# Side-chain swaps in a minibinder against a 3D domain-containing protein

The target was a 3D domain-containing protein from Verrucomicrobiae.

Target sequence: MAFYKPSERNRLVRTTAYTCSEDDHLQYGSQNATGTPLRYTERVRSAAADWAVYPVGTVFRIKGMQQLFVVDDYGSALTGTNTVDIYTPNKDYMAAWGRRNVELTVVQWGSYSRSAEILSKRTHYPHCAQMYTAINRMMSSASTASR

Starting binder sequence: DDEFDDYESIEELLELAKDYYEELEDEEIAEKVEKLLRKYRKKGFSLEEIAKFLILSYMFEDEMDYAEDLFNINDEEVREFAREFKEELKKILQ

The two are predicted to dock like this:
Amino acid sequence: MAFYKPSERNRLVRTTAYTCSEDDHLQYGSQNATGTPLRYTERVRSAAADWAVYPVGTVFRIKGMQQLFVVDDYGSALTGTNTVDIYTPNKDYMAAWGRRNVELTVVQWGSYSRSAEILSKRTHYPHCAQMYTAINRMMSSASTASR
Amino acid sequence: DDEFDDYESIEELLELAKDYYEELEDEEIAEKVEKLLRKYRKKGFSLEEIAKFLILSYMFEDEMDYAEDLFNINDEEVREFAREFKEELKKILQ
Repeated sequence: MAFYKPSERNRLVRTTAYTCSEDDHLQYGSQNATGTPLRYTERVRSAAADWAVYPVGTVFRIKGMQQLFVVDDYGSALTGTNTVDIYTPNKDYMAAWGRRNVELTVVQWGSYSRSAEILSKRTHYPHCAQMYTAINRMMSSASTASR
Repeated sequence: DDEFDDYESIEELLELAKDYYEELEDEEIAEKVEKLLRKYRKKGFSLEEIAKFLILSYMFEDEMDYAEDLFNINDEEVREFAREFKEELKKILQ
């Protein structure tokens, strides 16, 4: 009865944490890259990543934690890396997390096309242009491979 | 009609649900949730669409418009099914 076929979507991923409580002219407060509030609830937390690795809307879990994480943010330091940055509500939570490798399971992949659509309006920022180019390459390859 | 040939995939969705809903430790509740998943499979939804409904239901008590936007669910008929699924699931978990 208790047989479960776990998805083979597990991976060991370097993680860091970030917060918006620092006031160094980051006037966006608690907003993610989609223009909506950063989430830290009982069930869901925001995360930042390279959207060419984890497209916007990707949901994942971290082994040992009950919250689900959703990729709704990005950052220049993350672009070109596999590092995932998890949102925390303050500096104390951020420091407690630190930097660690976790067993991460992708529960649901997000949308490369929506990621590209958002990034296409922001290519004056080098990291956004980099992610945009990488995503378009991936979408071209996937279309050809499905043939 | 033919049965589904992807029992492992429905079981993976049920495994996901068991990680988050403590009520599914009860075998009767778990069986009802499995039937709900299979019901939507028979309605023609892919396993990925049903997973979205399950995940949405867990992550967001309210704010379905926001959740549906985030998960790229844009079709109004599909959104209605997502909300029906959530209500059916809530009844099972009571």

All structures and binding outcomes here were computed, and none was checked by experiment.

## Helix 1 and the target's Arg61

The first mutant carried D19E, in the binder's helix 1, where Asp19 formed a salt bridge with the target's Arg61. Predicted target engagement was comparable to that of the template, meaning the best design so far, which here was the starting binder.

Glu19 kept the negative charge but only grazed Arg61, while the binder's Phe4 picked up a contact with the target's Trp109. Either the salt bridge contributed little or the new contact made up for it. The template kept Asp19.

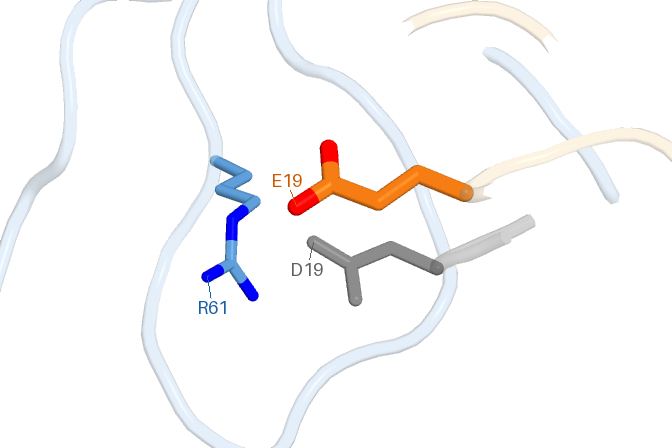
The D19E swap beside the target's Arg61, with the old side chain in gray, the new one in orange and target residues in blue. Each close-up shows one of several predicted models, with close polar atoms joined by dashes; only those that persist from model to model count as bonds in the text.

## Helix 3 and the loop that follows it

Y58Q replaced a tyrosine in helix 3 that lay against the target's Arg43 and Leu68 and made a backbone hydrogen bond to Arg43. With this swap, the modelled complex seemed far more loosely bound, and the template stayed as it was.

The mutant could not be placed on the target with any certainty, so there were no new contacts to interpret. A tyrosine ring offers a broad face to a leucine and to the carbon chain of an arginine, and the smaller, polar glutamine probably could not stand in for it.

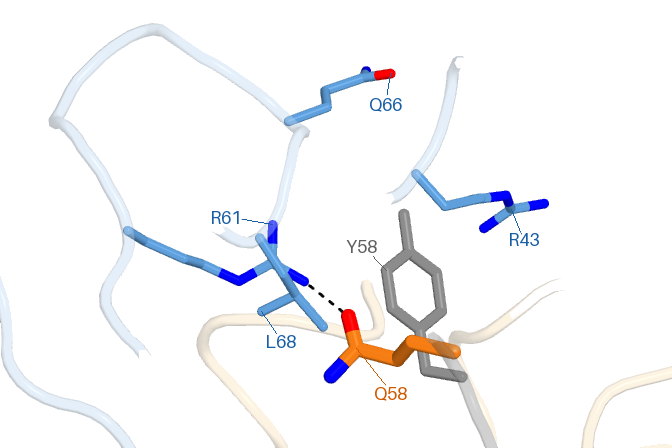
The Y58Q swap with the target's Arg43, Arg61, Gln66 and Leu68.

Y58E put a negative charge in place of the same ring, next to the target's Arg43 and Leu68. For this binder, the swap was predicted to hinder binding, and Tyr58 was retained.

Again, no reliable binding arrangement emerged. The setback was smaller than with glutamine, perhaps because nearby target arginines favored an acid. Still, both results suggested that the packing surface of the ring was what this position needed.

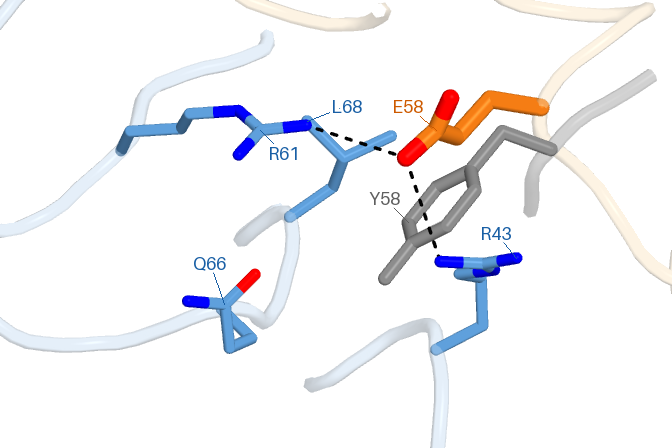
The Y58E swap with the target's Arg43, Arg61, Gln66 and Leu68.

In the loop after helix 3, E63D shortened a glutamate that formed a salt bridge with the target's Arg39. Predicted affinity after the swap was essentially unchanged, so the template kept Glu63.

Asp63 made the same salt bridge. A loop on one side and a long, flexible arginine on the other could probably absorb the loss of one methylene group.

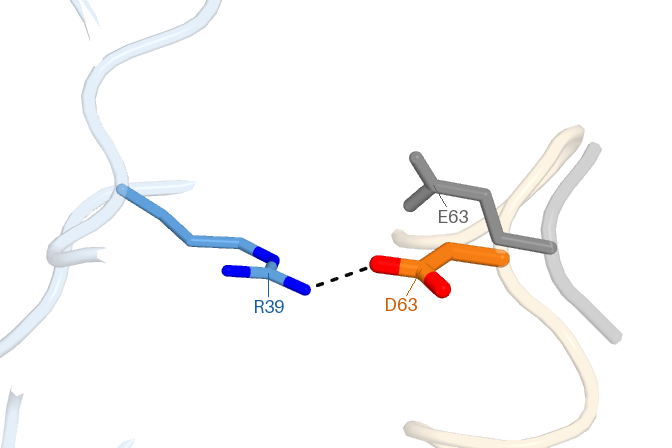
The E63D swap beside the target's Arg39.

## Helix 4 against the target's Gly57 and Val70

L70A trimmed a leucine in helix 4 that rested on the target's Gly57 and Val70. The computed verdict was that L70A weakened binding, and it was set aside.

The prediction gave no dependable placement for this mutant. Glycine has no side chain, so a partner must reach toward the backbone to cover it, and alanine was probably too short to fill the space that leucine had occupied.

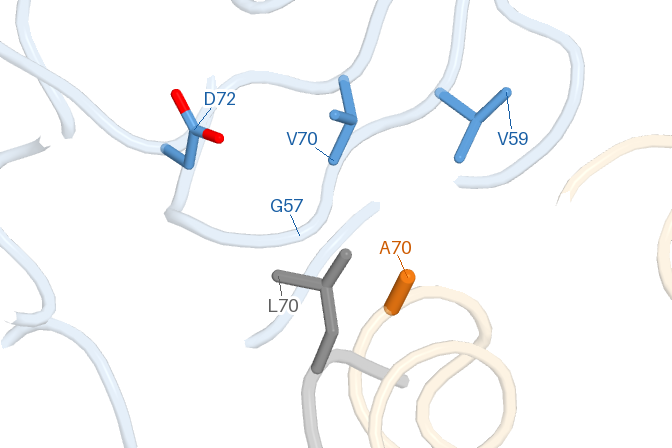
The L70A swap with the target's Gly57, Val59, Val70 and Asp72.

L70R exchanged that leucine, over the same patch of the target, for a long, positively charged side chain. With arginine swapped in, the design ended up a weaker binder in the prediction, and Leu70 stayed.

This complex was also too uncertain to inspect. Arginine had ample length, but its charged tip is costly to bury, and the target's nearby Asp72 apparently did not compensate. Together, the two swaps pointed to a need for nonpolar bulk.

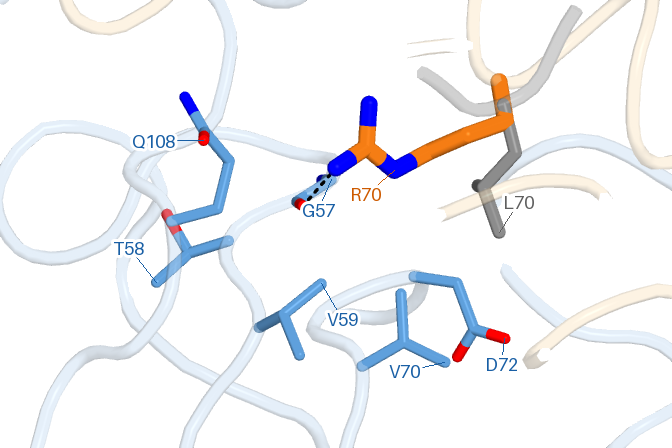
The L70R swap with the target's Gly57, Thr58, Val59, Val70, Asp72 and Gln108.

## Helix 3 over the target's strands

M59A cut back a methionine in helix 3 that touched Val44, Val59 and Leu68, all on the target's strands. Predicted target engagement improved greatly, and this mutant became the template.

Ala59 only brushed the target's Arg43, Val44 and Leu68, and the binder shifted its position. Its Phe60 now settled on the target's Val44 and Val70, and its Phe4 met the target's Trp109, although its Leu70 lost contact with Val70.

Methionine looked like a natural match for such a hydrophobic surface, but it may have acted as a wedge that held Phe60 away. A residue can make plausible contacts of its own and still prevent a better fit for its neighbors.

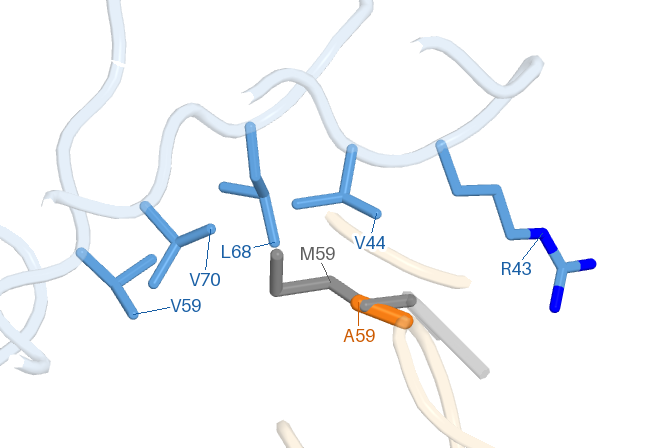
The M59A swap with the target's Arg43, Val44, Val59, Leu68 and Val70.

## The binder's N-terminal loop

D6I changed an aspartate near the binder's N terminus that had no consistent contact with the target. With D6I, the modelled complex seemed more tightly bound, and the template became D6I+M59A.

Ile6 nestled against the target's Arg9, Val107, Gln108 and Trp109. Elsewhere, the binder's Leu16 gained packing against the target's Val107, as did its Ile55 against Val59 and Val107. Aspartate prefers to stay in water, whereas a branched hydrocarbon suits valine, tryptophan and the carbon portions of polar side chains. The isoleucine likely anchored the loop and steadied the helices beside it.

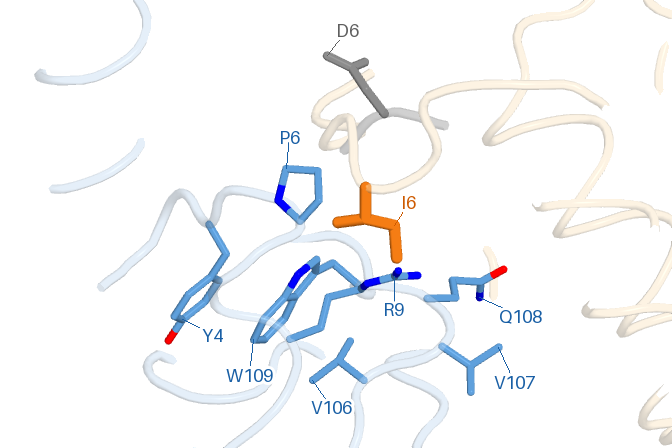
The D6I swap with target residues including Arg9, Val107, Gln108 and Trp109.

## Helix 4 and the loop leading into it

F60S removed the aromatic ring that the binder laid on the target's Val44 and Val70. For this binder, the swap was predicted to hinder binding severely, and it was not carried forward.

Ser60 found no lasting partner. Packing also disappeared between the binder's Ile55, Glu63 and Tyr66 and the target's Val59, Arg39 and Thr36, respectively. New hydrogen bonds ran from the binder's Glu48 to the target's Gln108 and from its Tyr58 to the backbone of the target's Gln66, but they evidently did not cover the loss. The ring seemed to support the interface well beyond its own contacts.

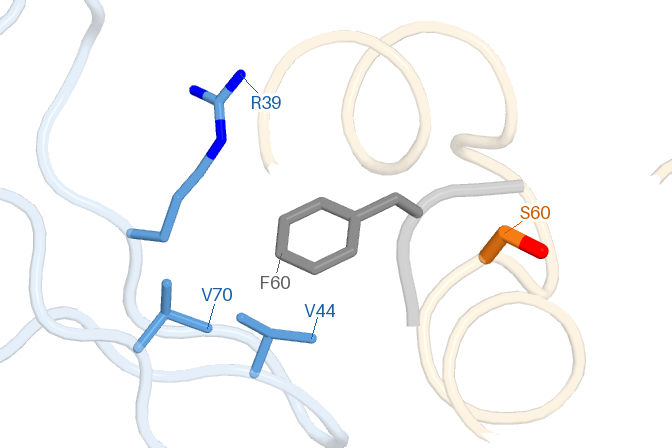
The F60S swap with the target's Arg39, Val44 and Val70.

In helix 4, D69L replaced an aspartate that only skimmed the target's Arg114. Predicted affinity after the swap was reduced, so Asp69 remained.

Leu69 made no closer contact with Arg114, and the binder's Phe71 came away from the target's Gln108. Unlike Ile6, this hydrophobic side chain found no target surface to cover. The swap may also have removed a loose electrostatic attraction to the arginine.

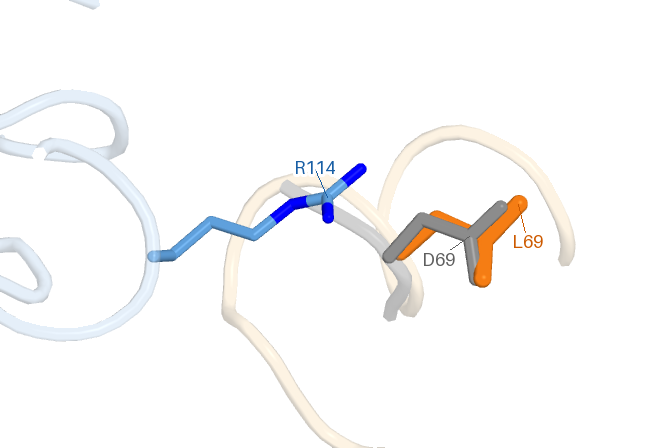
The D69L swap beside the target's Arg114.

F60W enlarged the binder's ring over the target's Val44 and Val70. The expectation from the modelling was that F60W weakened binding by a wide margin, and the template kept Phe60.

Trp60 still lay on both valines, and the only contact lost was the packing of the binder's Glu63 against the target's Arg39. That hardly explained so large a drop. With serine also faring poorly, one reading was that the site needed a hydrophobic group close to phenylalanine in size and shape.

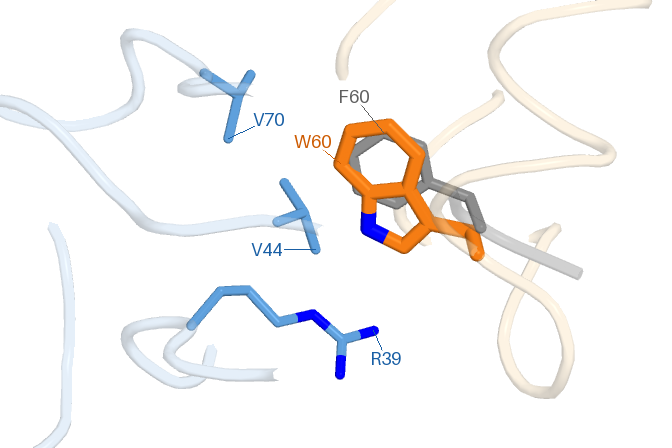
The F60W swap with the target's Arg39, Val44 and Val70.

E63F replaced the loop glutamate that, in this template, both leaned on the target's Arg39 and formed a salt bridge with it. With phenylalanine swapped in, the design ended up a weaker predicted binder, and Glu63 was kept.

Phe63 had no stable contact with the target. Aromatic rings can stack on arginine, but this one did not. Since aspartate had been tolerated in the starting binder, negative charge seemed to matter more here than exact length.

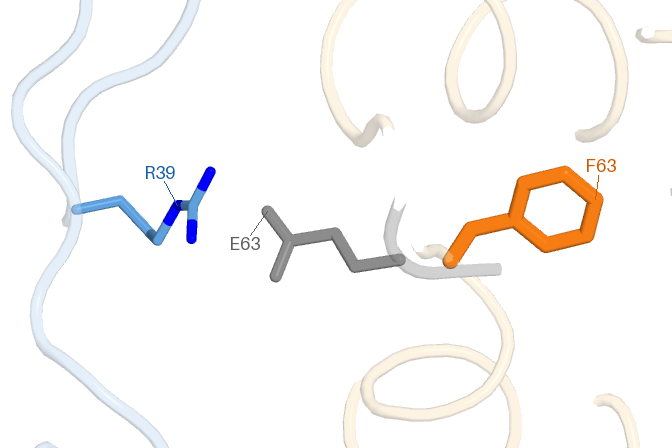
The E63F swap beside the target's Arg39.

Y66E changed a helix 4 tyrosine that sat against the target's Thr36 and Arg39 and made hydrogen bonds to Arg39 and Asp72. Predicted target engagement improved, and the swap joined D6I+M59A in the template.

Glu66 kept only the contact with Thr36, while the binder's Phe60 gained packing against Arg39. Removing the tyrosine may have let that arginine settle against Phe60. An extra negative charge near Arg39 could also have helped, but Glu66 formed no salt bridge, so the reason remained uncertain.

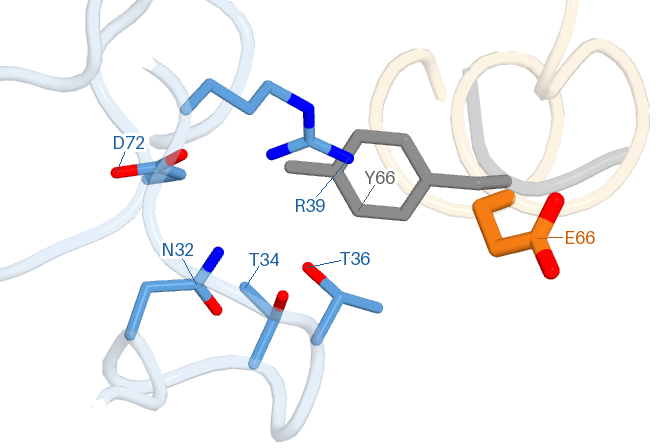
The Y66E swap with the target's Asn32, Thr34, Thr36, Arg39 and Asp72.

## Helix 1 and the loop before it

Y20L replaced a helix 1 tyrosine that touched the target's Leu68. With Y20L, the modelled complex seemed about as tightly bound as before, and the template kept Tyr20.

Leu20 also reached Leu68. In addition, the binder's Phe4 met the target's Pro6, and its Asp19 gained a backbone hydrogen bond to the target's Arg61, with no clear net benefit. Position 20 apparently did not depend on the ring or the hydroxyl, since leucine could supply a similar nonpolar contact.

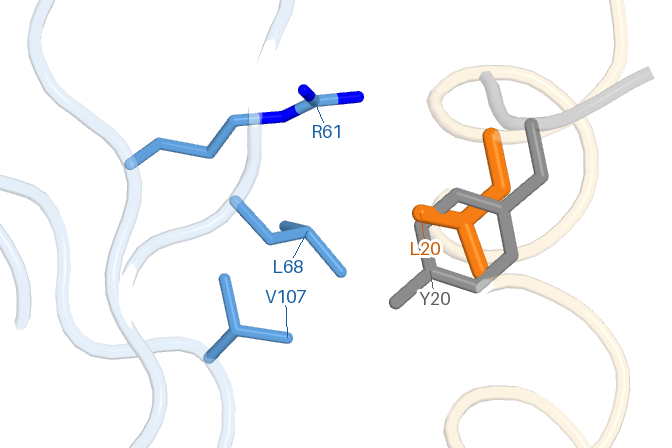
The Y20L swap with the target's Arg61, Leu68 and Val107.

F4D put an aspartate in place of the binder's loop phenylalanine that lay against the target's Tyr4 and Trp109. For this binder, the swap was predicted to be roughly neutral for binding, and Phe4 stayed.

Asp4 made only glancing contact with Trp109. The contacts did not explain why losing aromatic packing cost so little, though nearby Ile6 may have been enough to hold the loop in place.

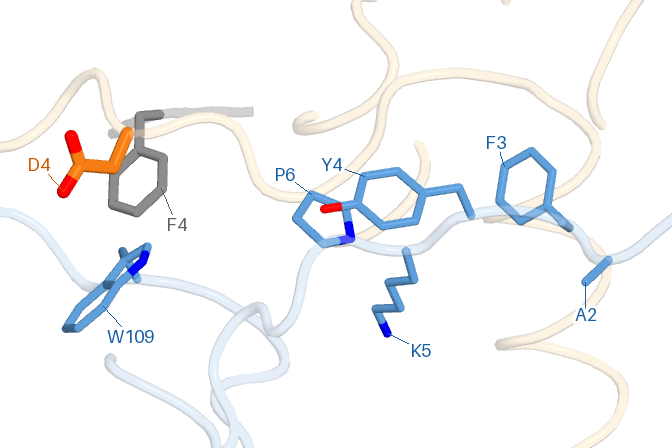
The F4D swap with target residues including Tyr4, Pro6 and Trp109.

## What the target wants from a binder

The best design overall was D6I+M59A+Y66E. It ranked far above the starting binder in predicted binding, and its interface was modelled with confidence.

Final binder sequence: DDEFDIYESIEELLELAKDYYEELEDEEIAEKVEKLLRKYRKKGFSLEEIAKFLILSYAFEDEMDEAEDLFNINDEEVREFAREFKEELKKILQ

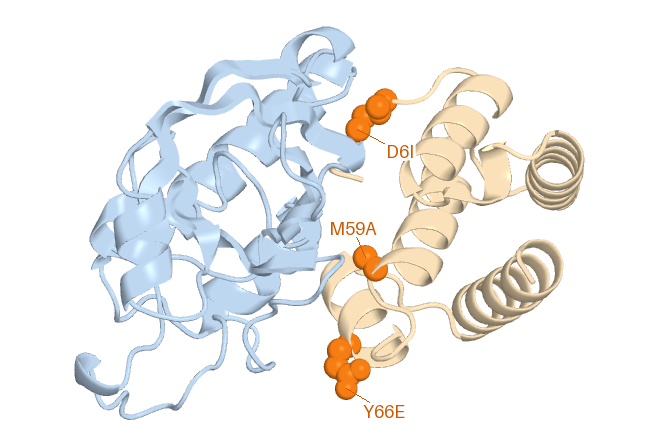
The whole final complex, with the target in pale blue, the binder in pale orange and the side chains changed by D6I+M59A+Y66E as orange spheres.

The predictions favored a binder that covered the target's strands with nonpolar side chains of well-matched size. The binder positions that appeared to carry the interface were Tyr58, with its ring on the target's Arg43 and Leu68; Phe60, on the target's Arg39, Val44 and Val70; and Leu70, on the target's Gly57 and Asp72. A small residue, alanine, was strongly preferred to methionine at binder position 59, and isoleucine at position 6 extended the packing along the target's Val106 to Trp109. The binder's Ile55 and Phe71 also lay on the strands, but neither was varied.

Around the target's Arg39, the predictions favored an acid at binder position 63 and glutamate over tyrosine at 66. Binder positions 4, 19 and 20 each tolerated the one alternative tried. The choices to avoid, by the same predictions, were glutamine or glutamate at 58, a much smaller or larger residue at 60, a tiny or positively charged one at 70, and a hydrophobic replacement for the acid at 63 or 69.